The starting design is a 73-residue minibinder that rests its first and third helices against an anti-sigma factor antagonist from unclassified Candidatus Omnitrophota.

Starting binder: SNADEDNAAVEQMMRRMAAEFEASIRDDPEKMRKFRELAAEFERRVEEVKRNGGDMMDLMVWLLDGMDAIAAQ

Target: MKIQMTNQGDVSVVELEGELDFHSSPELRSRLGELASKQAPKILIDLKKVGYMDSSGIATFVEAFQKTKRYHGRLILADLTPAVRGIFEIAKLESIFEIATDQDEAMNRFAGKN

Backbone model:
């Protein structure tokens, strides 16, 4: 799995590519933990190129969400593929997360434009 | 309530995660031994959360930590 991290203003943009499972989730957990340790105020996770995810992937996002919430940061997931969206729906955890259609919508929400 | 529904959904997800992890390590006897210990403690903690009204998301993070530590060996 590839993890690309950039900044767009005060938004930390995390773009993922490949499969998110028990083999790849430890690196992602480490990278998101680094953002949380620096109290990144706005984290955008782009899932556009994630074709497969198991429960370890969802748990990784739960951890990131909880850490971000503790310092009053905000985390948005964006560009879920149909396969990944199905996993969130089956798990019934989509209400816990803020999910945007794409990066543009996420950026508008971070800016308060809804 | 949404909190009760969230806890139930998280518990179900943790059980799926545990089953997926077990399948991924079934050919490694040493990891399987450690996983059985983790799973036994997981069951005790699930009952504690249900009894005391705690947060299943905290337990999910604990379980993920344990599984990642086993996988890294």
């Amino acid at each position: 799995m590839k993890i690309q991290m950039t900044n767009q203003g005060d938004v930390s943009v995390v773009e993922l590519e490949g499969e998110l499972d028990f083999h790849s989730s430890p690196e992602l957990r480490s990278r998101l933990g680094e953002l949380a340790s620096k109290q990144a105020p706005k984290i955008l996770i782009d899932l556009k190129k994630v074709g497969y995810m198991d429960s370890s992937g969802i748990a990784t996002f739960v951890e990131a969400f909880q850490k971000t919430k503790r310092y009053h940061g905000r985390l948005i997931l964006a560009d879920l593929t149909p396969a990944v969206r199905g996993i969130f729906e089956i798990a019934k955890l989509e209400s816990i997360f803020e999910i945007a259609t794409d990066q543009d919508e996420a950026m508008n929400r971070f800016a308060g434009k809804n | 309530s949404n909190a009760d529904e969230d806890n139930a959904a998280v518990e179900q997800m943790m059980r799926r995660m545990a089953a997926e992890f077990e399948a991924s390590i079934r050919d490694d006897p040493e990891k399987m031994r450690k996983f059985r210990e983790l799973a036994a403690e997981f069951e005790r903690r699930v009952e504690e959360v249900k009894r005391n009204g705690g947060d299943m998301m905290d337990l999910m993070v604990w379980l993920l930590d344990g599984m990642d530590a086993i996988a890294a060996q």

From helix 1, binder M13, M17 and F21 cover a patch that includes target F22, S55, A59 and L93. From helix 3, binder M57, M60 and L64 lie across target A59, V62 and their neighbours, while binder D65 and D68 form salt bridges with target R29. Every structure and binding outcome here is a computer prediction, not a measurement. Substitutions are always made in the current lead, the best binder so far.

## Variant 1: position 20

Binder E20 hydrogen-bonds to the side chain and backbone of target S55, close to the similarly charged D54. Does E to D at position 20 sacrifice predicted binding strength?

Yes, predicted strength falls. D20 still bonds to target S55 but misses its backbone, probably because aspartate is shorter. Elsewhere, binder M13 leaves target S55 and binder M57 meets target Q66.

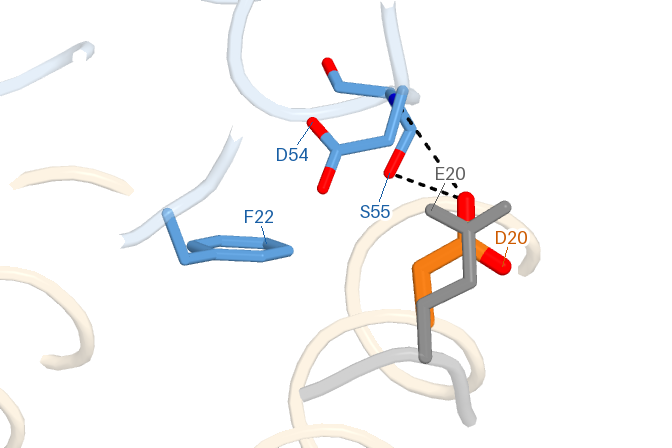
E to D at position 20, with the old side chain gray, the new one orange, and target F22, D54 and S55 blue. Only one of the repeated predictions is pictured each time, with dashes for its possible hydrogen bonds; a bond that most other predictions lack is treated as absent in the text.

## Variant 2: positions 58, 61 and 64

Binder D58 hydrogen-bonds to target Q66, V61 touches target E63, and L64 lies against target R29, S56 and A59. What would you anticipate from D to S at position 58, V to I at position 61 and L to P at position 64?

A large predicted decline, with no reliable placement on the target. Proline may disrupt helix 3, though the substitutions cannot be judged separately.

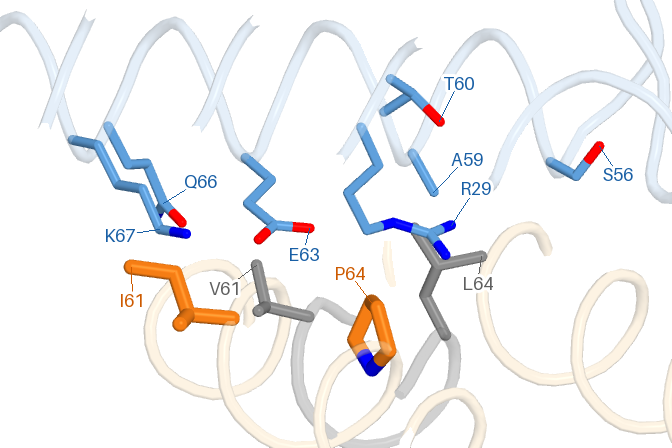
L to P at position 64 and V to I at position 61, with target R29, S56, A59 and E63.

## Variant 3: positions 9, 64 and 65

Binder A9 touches target K92, L64 meets target R29, S56 and A59, and D65 pairs with target R29 near E63. Is it favourable to combine A to G at position 9, L to F at position 64 and D to E at position 65?

No, the prediction is strongly unfavourable, and the docking becomes uncertain. Glycine could loosen helix 1, or phenylalanine could crowd the interface, but neither can be singled out.

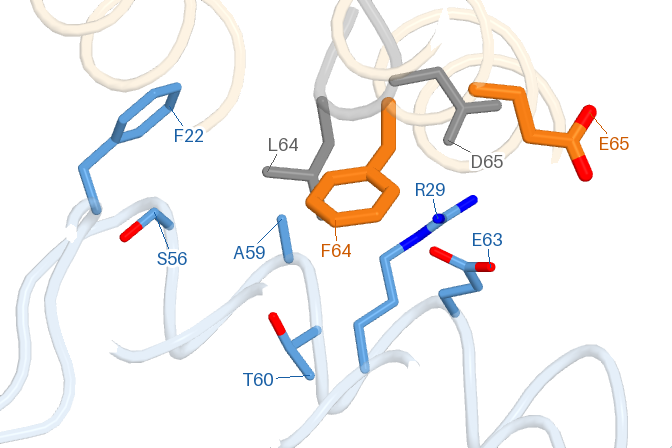
L to F at position 64 and D to E at position 65, with target R29, A59 and E63.

## Variant 4: position 60

Binder M60 rests on target A59 and V62. How should M to R at position 60 compare with the current lead?

Binding is predicted to be severely impaired, and no dependable arrangement emerges. Arginine probably brings a charge into a nonpolar patch that cannot accommodate it.

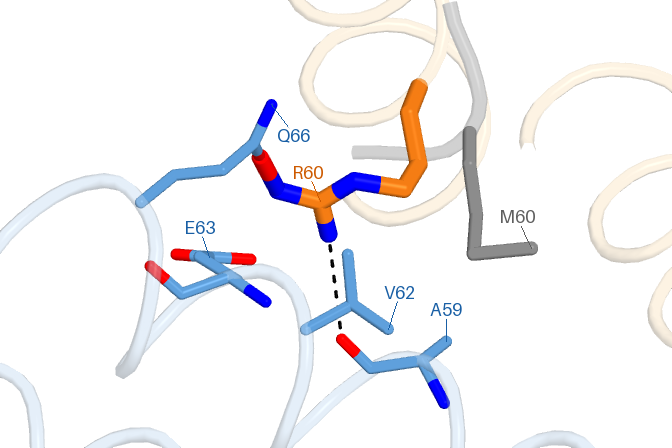
M to R at position 60, with target A59, V62, E63 and Q66.

## Variant 5: position 13

Binder M13 contacts target S55, A91 and L93. Does M to F at position 13 cost predicted binding strength?

No, predicted strength is roughly preserved, and the current lead stays. F13 keeps those neighbours and adds target I58. The site seems to accept a ring without rewarding it.

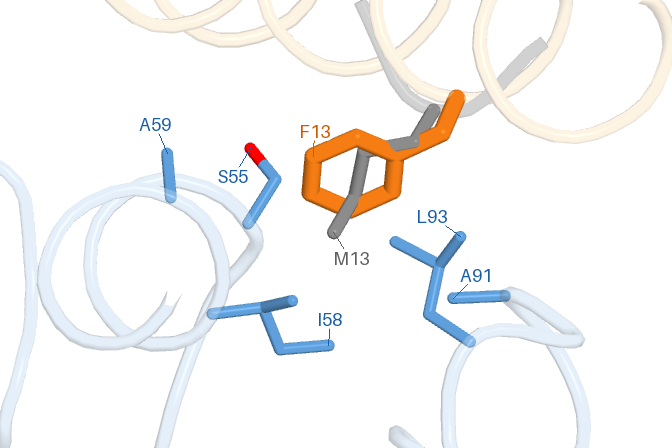
M to F at position 13, with target S55, I58, A91 and L93.

## Variant 6: position 24

Binder S24 has no consistent contact with the target. If you tried S to L at position 24, what would you expect?

A large predicted improvement, making this variant the current lead. L24 settles against target F22 and H23, while binder M57 gains target Q66 and binder M13 loses target S55. Leucine likely extends the interface over rings that the small, polar serine leaves uncovered.

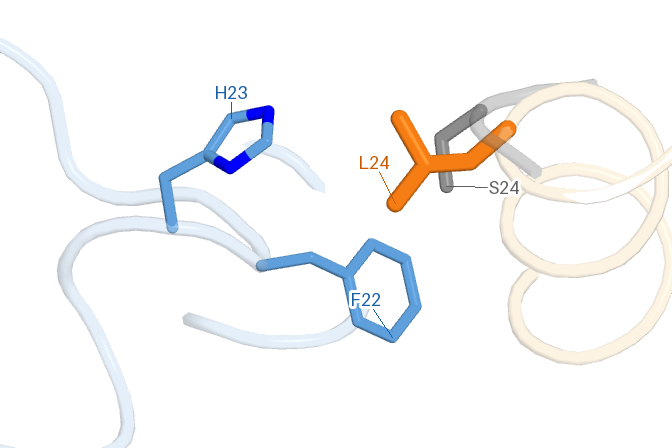
S to L at position 24, with target F22 and H23.

## Variant 7: position 20

With L24 in the binder, E20 still bonds to the side chain and backbone of target S55. Is E to D at position 20 favourable in this setting?

No, it is computed to be very unfavourable. The backbone bond again disappears, although binder M13 regains target S55. The added packing at position 24 apparently cannot replace glutamate's reach.

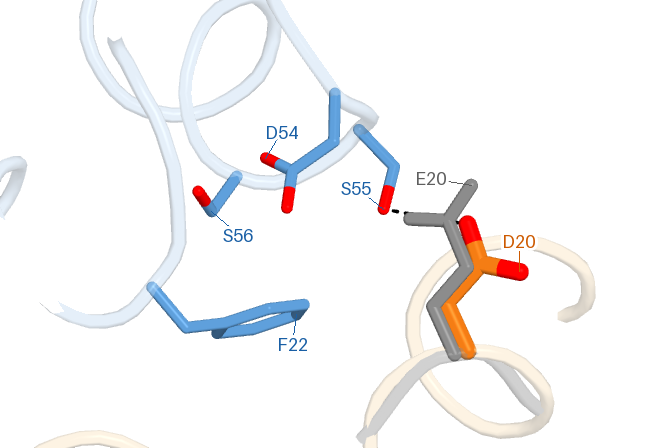
E to D at position 20, with target F22, D54, S55 and S56.

## Variant 8: position 61

Binder V61 leans on target E63. What is the expected outcome of V to K at position 61 relative to the current lead?

Predicted binding is far weaker. K61 touches target E63 and K67 without forming a salt bridge. Other contacts shift, with binder M67 losing target F22 and binder E20 gaining it. An unpaired positive charge beside the target's lysine may be responsible.

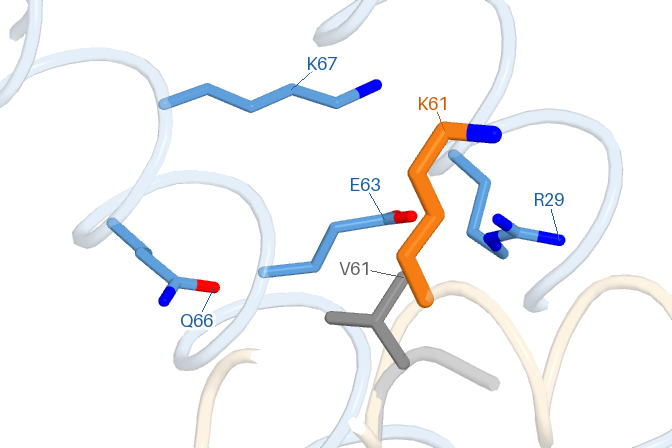
V to K at position 61, with target R29, E63, Q66 and K67.

## Variant 9: position 68

Binder D68 forms a salt bridge with target R29. Does D to N at position 68 sacrifice modelled binding strength?

No, modelled strength is about the same, and the current lead is retained. N68 only grazes target F22, P26 and R29, and binder M57 loses target Q66. This salt bridge appears dispensable, perhaps because binder D65 also pairs with that arginine.

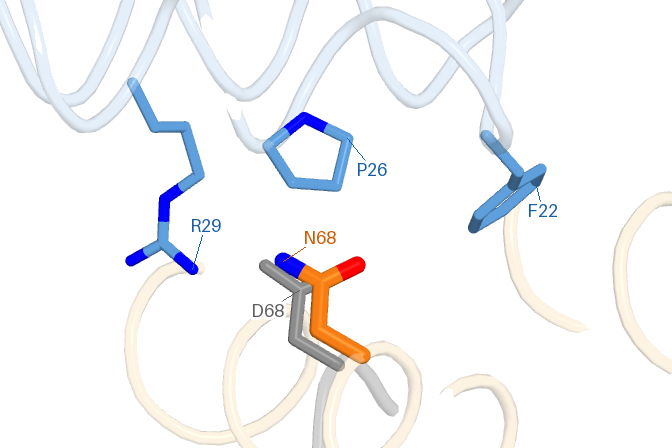
D to N at position 68, with target F22, P26 and R29.

## Variant 10: positions 10, 13 and 16

Binder V10 just brushes target L93 and I96, M13 now sits on target A59 and L93, and R16 skims target S55, I90 and A91. What would you anticipate from V to I at position 10, M to L at position 13 and R to L at position 16?

A large predicted improvement, so all three join L24 in the current lead. I10 presses against target V62 and I96, L13 against target S55, I58, A59 and L93, and L16 against target S55. Binder M17 loses target F22. Fuller nonpolar packing along helix 1 is the likely reason, with the credit belonging to the set.

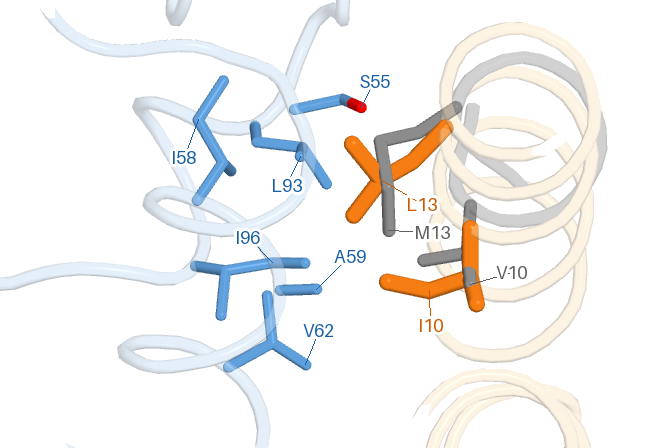
M to L at position 13 and V to I at position 10, with target I58, V62, L93 and I96.

## Variant 11: position 20

Binder E20 retains its hydrogen bonds to target S55, beside the negative charge of target D54. Could you say whether E to L at position 20 favours binding?

No, it is predicted to be highly unfavourable, and the binder cannot be placed with confidence. Leucine removes the like-charge pairing, but its side chain cannot hydrogen-bond, which probably matters more.

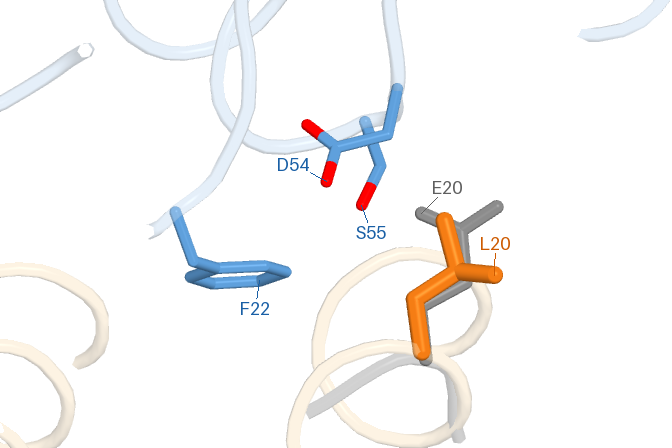
E to L at position 20, overlaid on the earlier design's pose, with target F22, D54 and S55.

## Variant 12: position 57

Binder M57 spans target V62, F65, Q66 and I96. Where would M to G at position 57 stand relative to the current lead?

Predicted binding is comparable, and methionine stays. G57 scarcely reaches target Q66, and binder D58 loses its hydrogen bond there. Meanwhile, binder M17 and L24 pick up target F22 and H23 respectively, and binder D65 is no longer close to target E63. These shifts may compensate, or the methionine may contribute less than its contacts suggest.

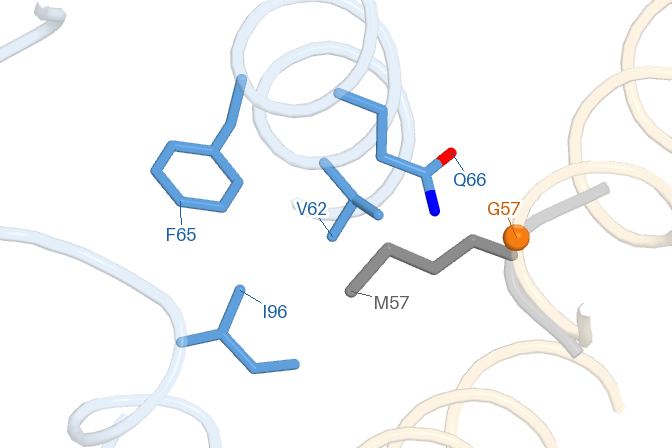
M to G at position 57, with target V62, F65, Q66 and I96.

## Variant 13: position 17

Binder M17 lies against target S55 and A59. Does M to W at position 17 give up predicted binding strength?

Yes, predicted strength drops sharply, leaving no trustworthy model of the contacts. Tryptophan's rigid rings are probably too bulky where the helix approaches these small target residues.

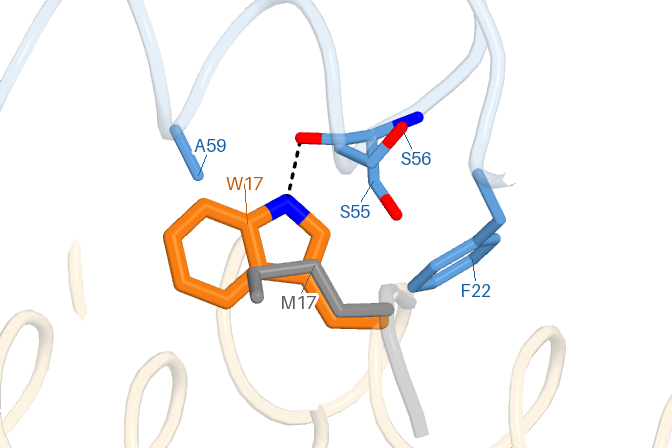
M to W at position 17, with target F22, S55, S56 and A59.

## Variant 14: position 64

Binder L64 now touches target R29 and A59. If you tried L to K at position 64, what would you anticipate?

A decline in predicted binding. K64 hydrogen-bonds to target S25 and meets target R29 and S56, but leaves A59. The new bond seemingly fails to repay the lost nonpolar contact and the placement of a positive charge beside arginine.

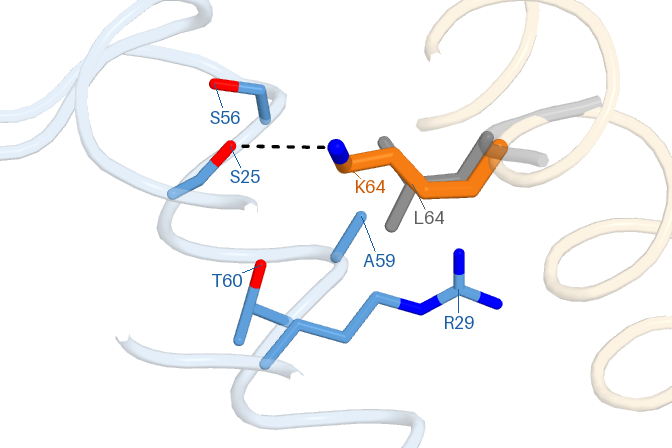
L to K at position 64, with target S25, R29, S56 and A59.

## Variant 15: positions 9, 17 and 20

Binder A9 touches target L93, M17 contacts target S55 and A59, and E20 bonds to target S55. Are A to D at position 9, M to L at position 17 and E to Q at position 20 favourable together?

No, the computed outcome is much worse. D9 meets target K92, L17 covers target F22, S55, S56 and A59, and Q20 touches target F22. Q20 also bonds to target S55, but not to its backbone. That loss echoes aspartate at this position and may contribute, although the other substitutions could share the blame.

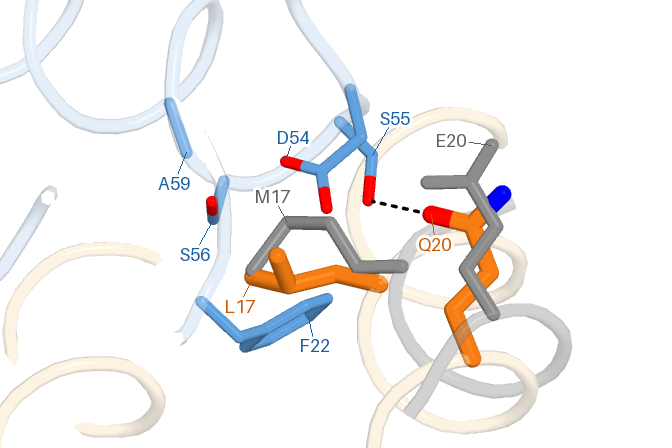
M to L at position 17 and E to Q at position 20, with target F22, S55, S56 and A59.

## Variant 16: position 65

Binder D65 makes a salt bridge with target R29 while sitting near the negative target E63. How is D to Y at position 65 expected to compare with the current lead?

Binding is expected to be impaired. Y65 lies against target E63 and hydrogen-bonds to it, but the salt bridge is gone. Pairing with target R29 seems to be worth more than the new contacts.

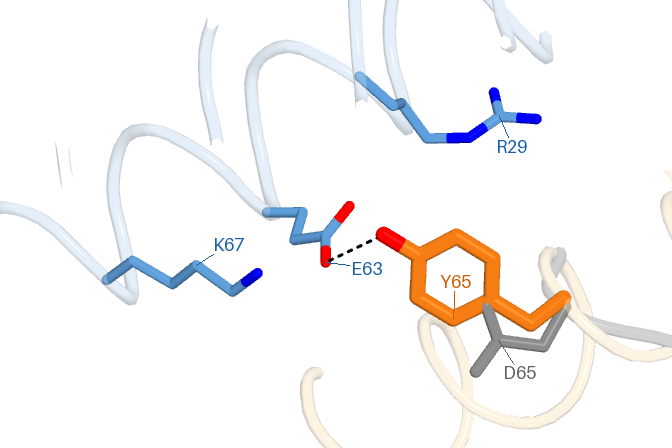
D to Y at position 65, with target R29, E63 and K67.

## What the target wants

The best design overall is variant 10, which carries I10, L13, L16 and L24 and is predicted to bind far better than the start, with a confidently modelled interface.

Final binder: SNADEDNAAIEQLMRLMAAEFEALIRDDPEKMRKFRELAAEFERRVEEVKRNGGDMMDLMVWLLDGMDAIAAQ

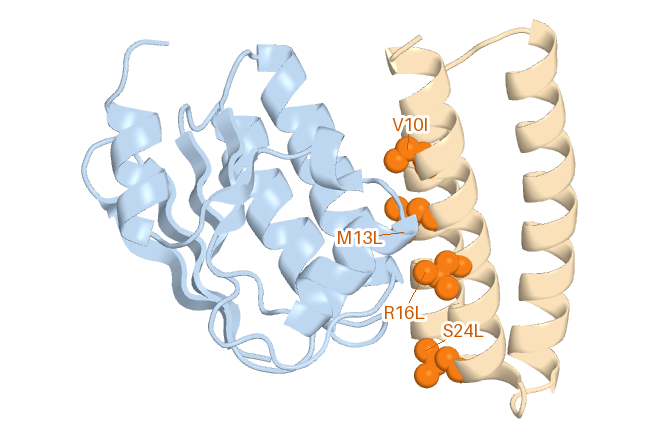
The final complex, with the target pale blue, the binder pale orange and the side chains that differ from the start as orange spheres.

The predictions favour an extended nonpolar face on binder helix 1. Leucine at position 24 covers target F22, while isoleucine at 10 and leucines at 13 and 16 together cover the surface around target S55, I58, V62, L93 and I96. Within that face, they favour glutamate at position 20, the only residue tried there that is modelled bonding to the backbone of target S55.

On binder helix 3, the predictions favour keeping methionine at 60, valine at 61 and leucine at 64 over the region around target A59 and E63, with aspartate at 65 to pair with target R29. There is more latitude at binder positions 57 and 68, where glycine and asparagine respectively make little difference, and position 13 tolerates phenylalanine in the starting design.

They argue against positive charges at binder positions 60, 61 and 64, tryptophan at 17, tyrosine at 65, and a shorter or nonpolar side chain at 20. Proline within helix 3 also looks risky, though it appears only alongside other substitutions.